The starting design is an 80-residue minibinder that lays its third strand along the target, a proteinase inhibitor I42 chagasin domain-containing protein.

Target sequence: MNRPQRLLLPAALILLAACAQQQPSSVSLEEKQLGKCPMQLHNGQTLTIRLPSNPTTGFRWVVADAAPGVLRSLGPEVYTTPEDAGLVGSAGQSTWRYLAQQNGSGRLLMHYQRPWEAGVAPAKTLDCRIEVR

Starting design: GIVRLPFDFDEEALSLSDEELLERFREFAREQGRDLTEEQIRLALEEARKYLEFPEYRDHRFIFFISDGYAQVFAQERPQ

This is the structural model for those sequences.
């Protein structure tokens, strides 16, 4: 009888710790973070992709594969100029958002290229396996 | 070659017919010193339609990058 609150407190702390271990609602991927690949997501998480982008050169990140069996697009690409992104003396930033909505795996493949130049190798490639569970 | 043209779709622009919107876009481009062909404008507006399907992007700034036979559009989030 002298320890009922101590037993309840550890159990409550364990429950609180379990709640605090809930997955984040959003996960990000940037060009310099390809070491995160293969990327593990949980169903219901949002994946935000942020890549340097300079459309004034005619280059655009072309999405060749966005893991359609496991990800759903939450909208088209959004571009932020260097000034608005706080990026002094560099390219602006493009952002894509996806919802991890189905368990499984797929490929996220994006090419930085001028879309009208067929047969020209892309200047950059993002290639990342996505695993959702 | 690449023309950069910011163009905002306000409530009035969204109510225009396709032909009226094309002429409004052409006039705006000319005010910015750009003389675009009808085909360039049509391609640009077709790309913008992809964003306008989503109500949340109607308040975004639209930035068009237009070249011969090709147009790209980007939505730009407005600062708060």
């Amino acid at each position: 009888m002298n320890r009922p609150q101590r037993l309840l407190l550890p159990a409550a702390l364990i429950l609180l710790a379990a709640c605090a271990q809930q997955q984040p609602s959003s996960v990000s991927l940037e060009e310099k973070q390809l070491g995160k690949c293969p990327m593990q997501l949980h169903n219901g998480q949002t994946l935000t992709i942020r890549l340097p982008s300079n459309p004034t050169t005619g280059f655009r990140w072309v999405v060749a594969d966005a893991a359609p069996g496991v990800l759903r697009s939450l909208g088209p690409e959004v571009y932020t100029t260097p000034e608005d992104a706080g990026l002094v003396g560099s390219a602006g930033q493009s952002t894509w958002r996806y919802l991890a909505q189905q368990n499984g795996s797929g490929r996220l493949l994006m090419h930085y290229q001028r879309p009208w130049e067929a047969g020209v190798a892309p200047a950059k490639t993002l290639d990342c396996r996505i695993e959702v569970r | 070659g690449i023309v950069r043209l910011p163009f905002d779709f306000d409530e009035e622009a969204l109510s225009l017919s396709d032909e009226e919107l094309l002429e409004r876009f052409r006039e705006f481009a000319r005010e910015q010193g750009r003389d675009l062909t009808e085909e360039q404008i049509r391609l640009a507006l077709e790309e913008a339609r992809k964003y306008l399907e989503f109500p949340e992007y109607r308040d975004h700034r639209f930035i068009f990058f237009i070249s011969d036979g090709y147009a790209q559009v980007f939505a730009q989030e407005r600062p708060q």

Binder Val73 and Ala75 make backbone hydrogen bonds to target Arg60 and Tyr79, respectively. Between them, Phe74 rests against target Pro55, Arg60, Glu77 and Tyr79, while binder loops reach target Pro76 and Trp116. Every structure and outcome here reflects a computed view of the interface, not a laboratory measurement.

## Position 69

Is G69E deleterious to binding? No, it is predicted to be advantageous, and it is carried forward. Neither residue at this loop position holds a steady target contact. Elsewhere, binder His60 meets target Pro76, Phe65 meets target Tyr79, and Tyr70 hydrogen-bonds to the backbone of target Gly58, while binder Ile2 and Tyr51 lose contacts. Replacing a flexible glycine may steady the loop that presents Tyr70.

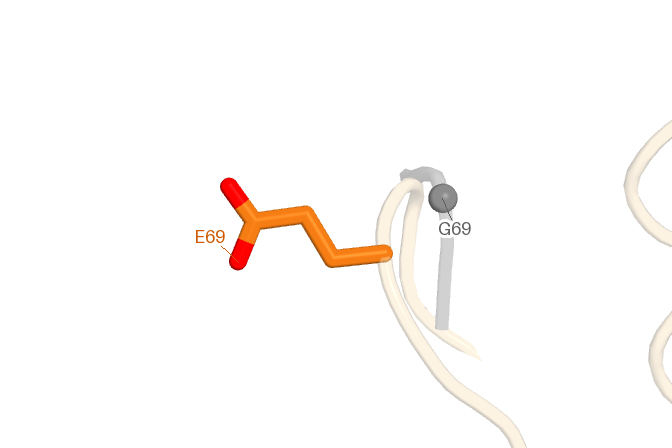
G69E with the old binder laid onto the new pose, old residue gray and new orange; target residues, blue in close-ups, are too distant to appear. Each close-up shows one of several predicted models, with close polar atoms joined by dashes; a bond that most other predictions lack is treated as absent in the text.

## Positions 56 and 57

Does the E56R, Y57Q variant retain, exceed or fall short of the binding of the best design so far? It roughly retains the predicted binding and is not kept. Arg56 gives up the glutamate's contact with target Gly75 and Pro76, and Gln57 only grazes the Pro76 that tyrosine leaned on. These loop contacts appear dispensable.

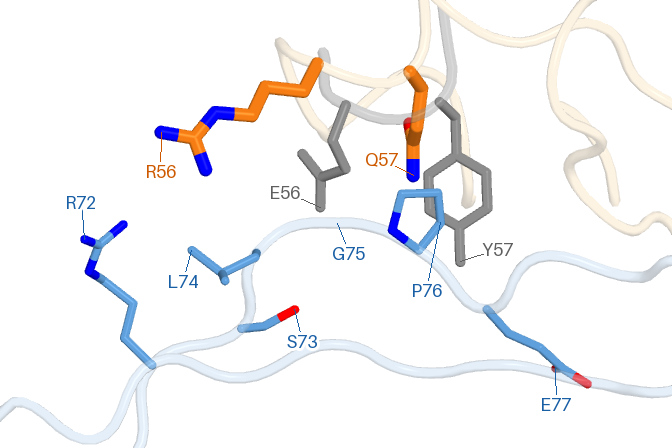
E56R and Y57Q beside the target stretch from Arg72 to Glu77.

## Positions 2, 73 and 77

Do I2F, V73W and E77F impair binding? Yes, predicted binding is severely impaired, and they are dropped. Binder Ile2 and Glu77 only brush the target beforehand, and Val73 bonds through its backbone. The variant cannot be placed reliably, so contacts offer no explanation, though the added aromatic bulk may be hard to accommodate.

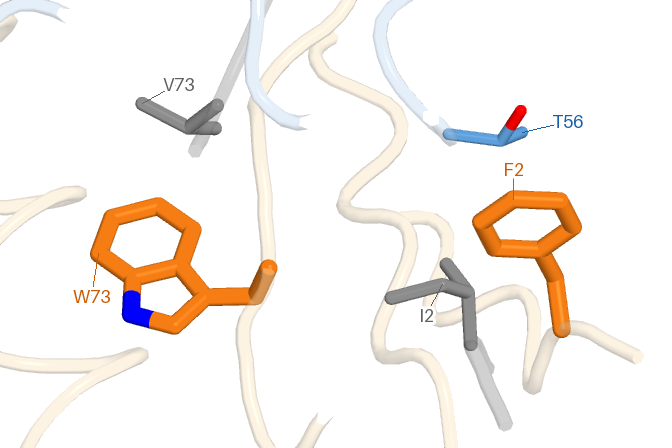
I2F and V73W near target Thr56, with the variant laid onto the earlier pose.

## Positions 50, 54 and 60

Are K50E, F54Y and H60F deleterious? No, they are modelled as advantageous, and all are kept. Positions 50 and 54 have no steady target contact before or after. Where binder His60 touches target Pro76, Phe60 covers Val78 as well. A nonpolar ring plausibly suits this nonpolar patch, although this variant does not isolate its effect.

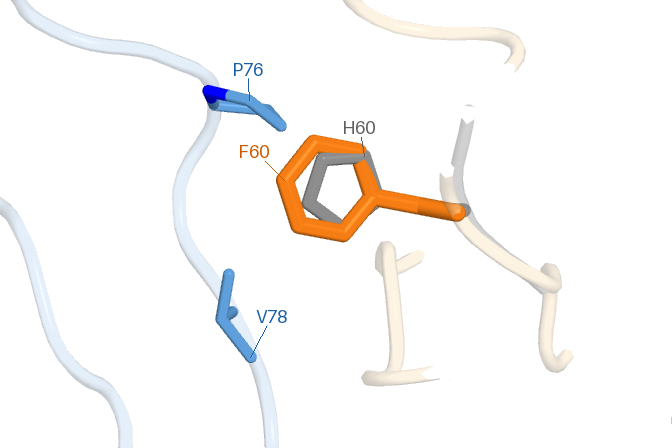
H60F beside target Pro76 and Val78.

## Positions 70, 74 and 75

Does the Y70V, F74W, A75V variant match, exceed or fall short of the best design so far? Its predicted binding falls far short, and it is discarded. Val70 still touches target Trp116 but lacks tyrosine's hydroxyl, losing hydrogen bonds to the target backbone at Pro55, Thr56 and Gly58. On the strand, Trp74 loses target Glu77 and Val75 loses target Pro76. Any of these could contribute.

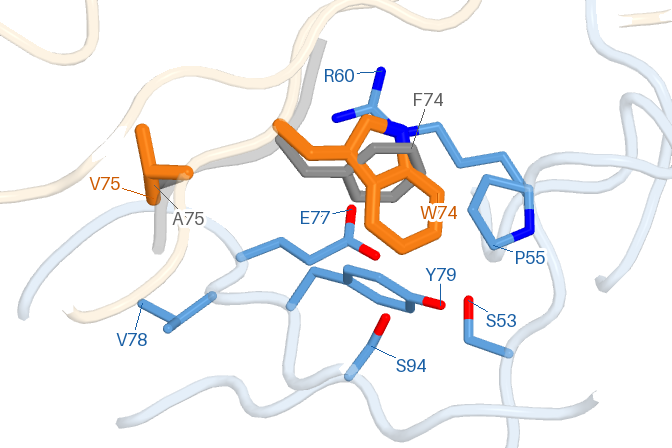
F74W and A75V among target Pro55, Arg60, Glu77, Val78 and Tyr79.

## Positions 75 and 77

Do A75S and E77N impair binding? Yes, computed binding drops sharply, and neither is kept. Ser75 preserves the backbone bond to target Tyr79 but loses alanine's contact with target Pro76. Asn77, like the glutamate, only skims target Val78. A polar group may sit poorly at position 75, but the substitutions cannot be judged separately.

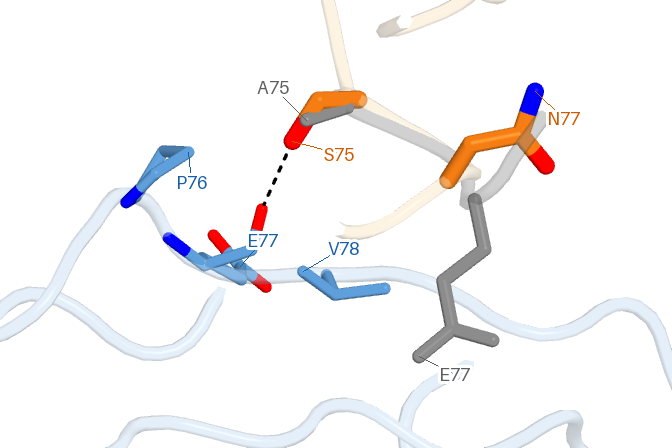
A75S and E77N beside target Pro76, Glu77 and Val78.

## Positions 5 and 64

Are L5V and F64M deleterious? No, they are predicted to help, giving a new best design so far. Neither strand position steadily touches the target, before or after. Yet binder Leu43 gains target Pro115, Tyr54 gains target Gly75, and Tyr51 bonds to the backbone of target Glu77, while Ala75 loses target Pro76. Repacking within the binder may adjust how its third helix meets the target.

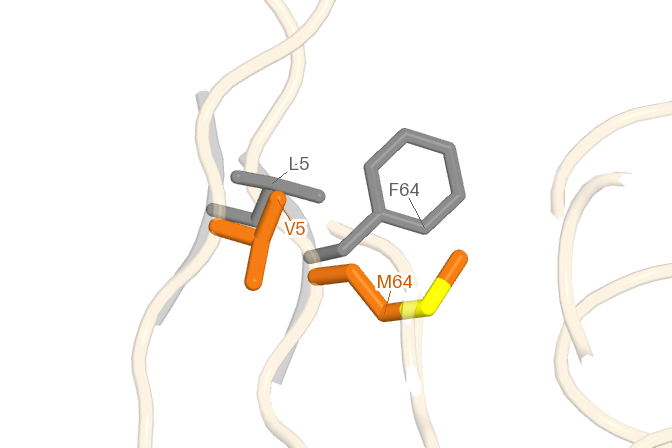
L5V and F64M, with no target residue near enough to draw.

## Position 74

Does F74D retain, raise or lower binding? It greatly lowers predicted binding, so Phe74 stays. Asp74 forms a salt bridge with target Arg60 and still touches Tyr79, but it loses target Pro55 and puts a negative charge near target Glu77. The new ion pair apparently cannot make up for that repulsion and the missing ring.

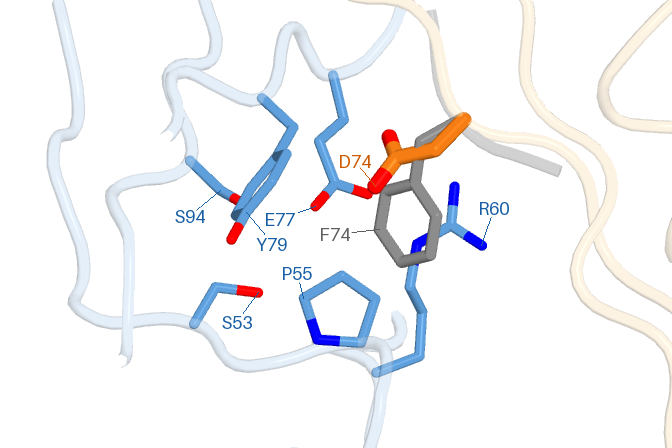
F74D among target Pro55, Arg60, Glu77 and Tyr79.

## Positions 14, 15 and 22

Do L14A, S15G and L22A impair binding? No, modelled binding is left about intact, though they are not adopted. Old and new residues alike, in the first two helices, lack steady target contacts. Binder Tyr70 picks up target Thr57 and Leu43 lets go of target Pro115, with little net effect.

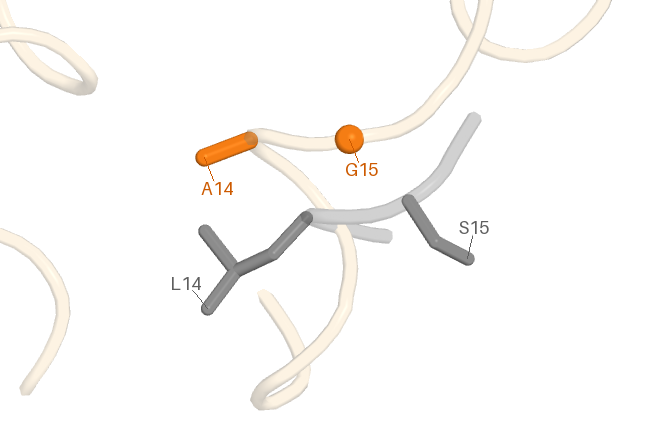
L14A and S15G, with the old binder laid onto the new pose and no target residue in range.

## Positions 47, 51 and 54

Are E47D, Y51I and Y54S deleterious? No, together they are predicted to be about neutral, and they are not kept. Asp47 preserves the salt bridge from the third helix to target Arg60. Ile51 stays against target Pro76 without tyrosine's hydrogen bonds, and Ser54 scarcely reaches target Gly75 and Pro76. Both tyrosines seem replaceable in this setting.

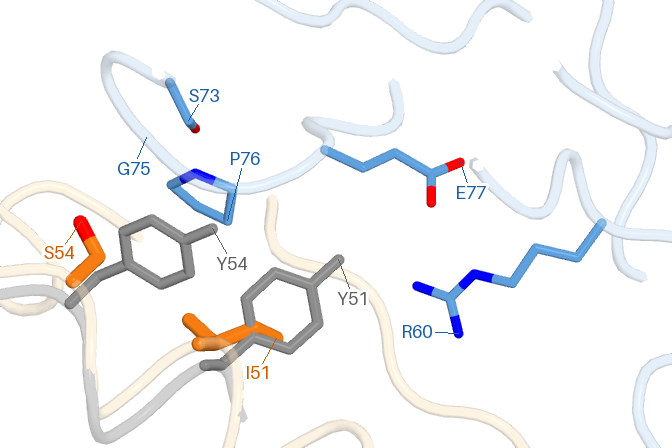
Y51I and Y54S near target Arg60, Gly75, Pro76 and Glu77.

## Positions 54 and 70

Does the Y54N, Y70K variant equal, exceed or fall short of the best design so far? It falls short in computed binding and is set aside. Asn54 leaves target Gly75 and Pro76. Lys70 reaches target Trp116 but loses the hydrogen bonds to the target backbone, and binder Glu47 and Tyr51 lose their bonds to target Arg60. Since serine is tolerated at position 54, losing Tyr70 is the likelier cause.

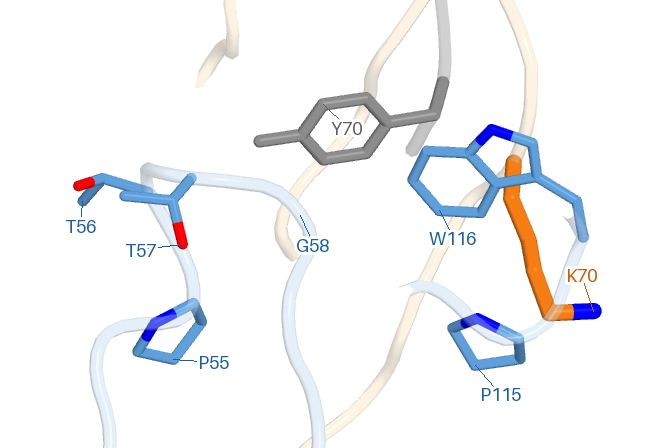
Y70K beside target Pro55, Gly58 and Trp116.

## Position 47

Does E47L impair binding? Yes, predicted binding is impaired, and Glu47 stays. Leucine lies against target Arg60 but cannot form glutamate's salt bridge. Given the earlier tolerance of aspartate, negative charge seems to matter more here than side-chain length.

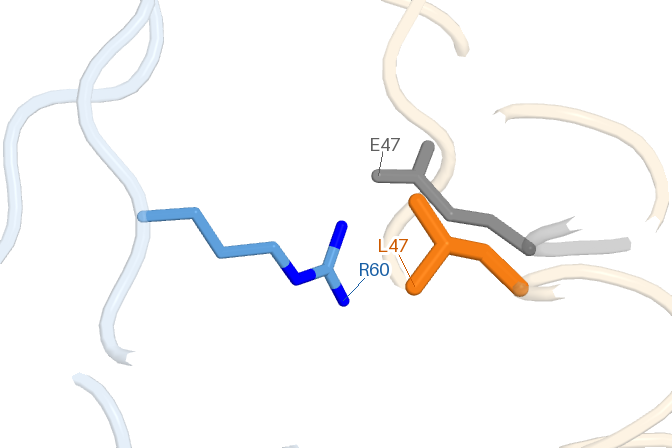
E47L beside target Arg60.

## Positions 2 and 77

Are I2K and E77Q deleterious? Yes, strongly so in the prediction, and both are dropped. Lys2 touches target Thr56 as isoleucine does, and position 77 still only brushes target Val78, so the local contacts do not explain the loss. Farther off, binder Leu43 leaves target Pro115, and Tyr51 loses its hydrogen bonds to the target.

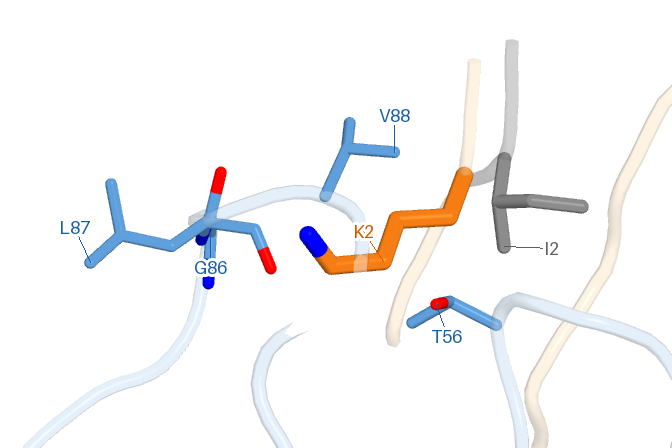
I2K near target Thr56, Gly86, Leu87 and Val88.

## Position 60

Does F60H retain, exceed or fall short of the binding of the best design so far? It is predicted to fall far short, and Phe60 stays. The phenyl ring covers target Pro76 and Val78, whereas the more polar histidine hardly reaches Val78, and the pose shifts. This reversal isolates position 60 and suggests that it is a hydrophobic anchor.

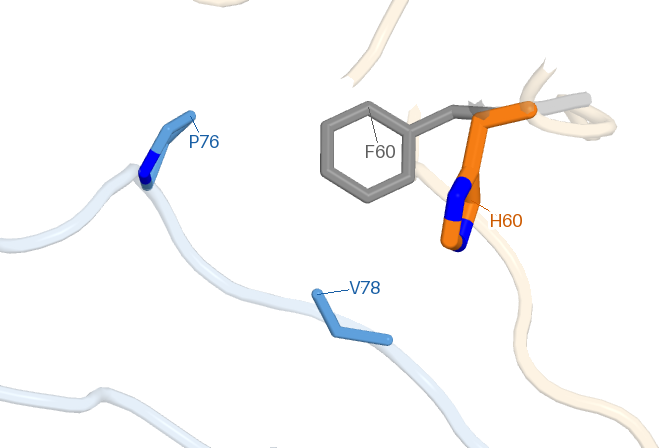
F60H beside target Pro76 and Val78.

## Positions 55, 60 and 64

Do P55E, F60H and M64F impair binding? Yes, modelled binding is weaker, and the variant is discarded. His60 again fails to hold target Pro76 and Val78, while binder positions 55 and 64 have no steady target contact in either form. The contacts do not show why the loss is milder than with F60H alone.

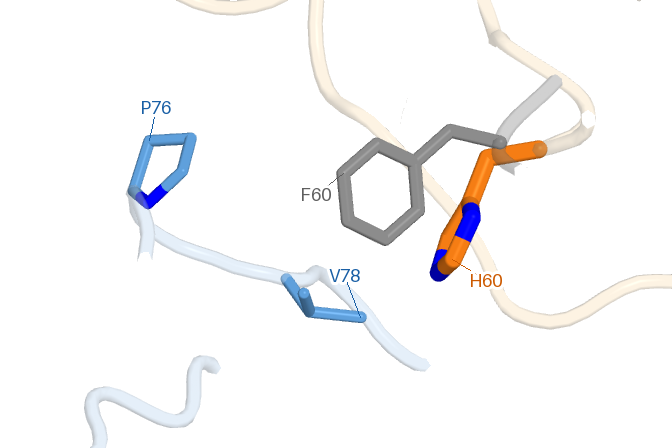
F60H in this combined variant, with target Pro76 and Val78.

## Positions 4 and 75

Are R4M and A75D deleterious? Yes, the predicted loss is large, and neither is kept. Met4, on the first strand, meets target Thr81 more fully than arginine does. Asp75 keeps the backbone bond to target Tyr79, but binder Phe60 loses target Val78. Valine, serine and aspartate at position 75 all accompany large losses, hinting at little room beyond alanine, though none is tested alone.

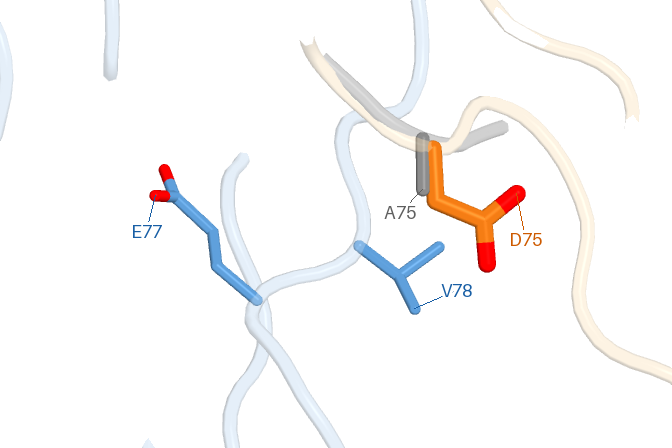
A75D beside target Glu77 and Val78.

## Positions 43 and 72

Does the L43A, Q72M variant match, surpass or trail the best design so far? It trails far behind in predicted binding and is dropped. The short Ala43 no longer reaches target Pro115. Met72 lies against target Pro55, Gly58 and Arg60, but gives up glutamine's hydrogen bond to the Gly58 backbone and its contact with Trp116. Either substitution could be responsible.

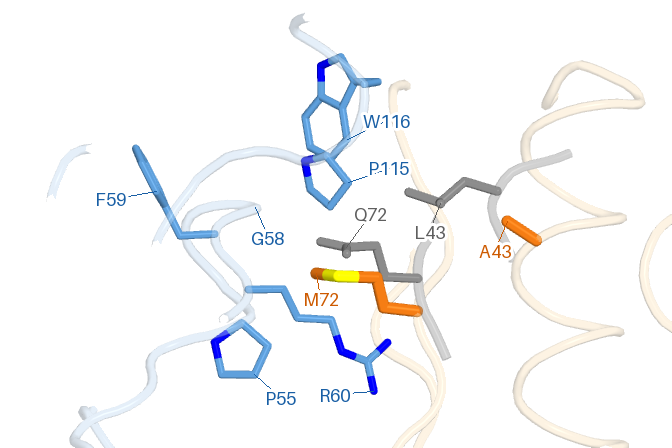
Q72M and L43A among target Pro55, Gly58, Arg60, Pro115 and Trp116.

## The resulting design

Which design comes out best? It carries G69E, K50E, F54Y, H60F, L5V and F64M, and is predicted to bind far better than the start, with a confidently modelled interface.

Its sequence: GIVRVPFDFDEEALSLSDEELLERFREFAREQGRDLTEEQIRLALEEAREYLEYPEYRDFRFIMFISDEYAQVFAQERPQ

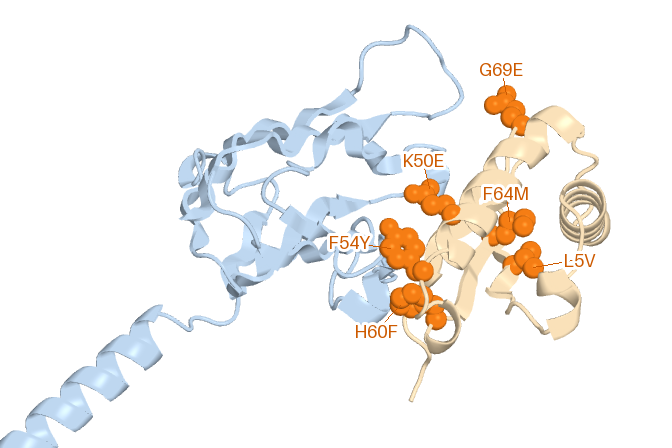
The whole final complex, target pale blue and binder pale orange, with side chains that differ from the start as orange spheres.

What does this target want from a binder? The predictions favor a strand that makes backbone hydrogen bonds to target Arg60 and Tyr79, with well-matched side chains around it. Single substitutions give the firmest support to binder Phe74 against target Pro55, Arg60, Glu77 and Tyr79, Phe60 on target Pro76 and Val78, and an acidic residue at position 47 paired with target Arg60.

Less directly, combined variants favor binder Tyr70 and Gln72, which hydrogen-bond to the target backbone around Gly58 while touching Trp116, along with Leu43 against target Pro115 and a small alanine at position 75. Substitutions without direct contact can also help, as G69E and the L5V, F64M pair do.

The predictions disfavor aspartate at binder position 74, histidine at 60 and loss of the charge at 47. They also counsel caution in replacing binder Ile2, Ala75 or Glu77, since every variant that does so fares far worse, though always with other substitutions present.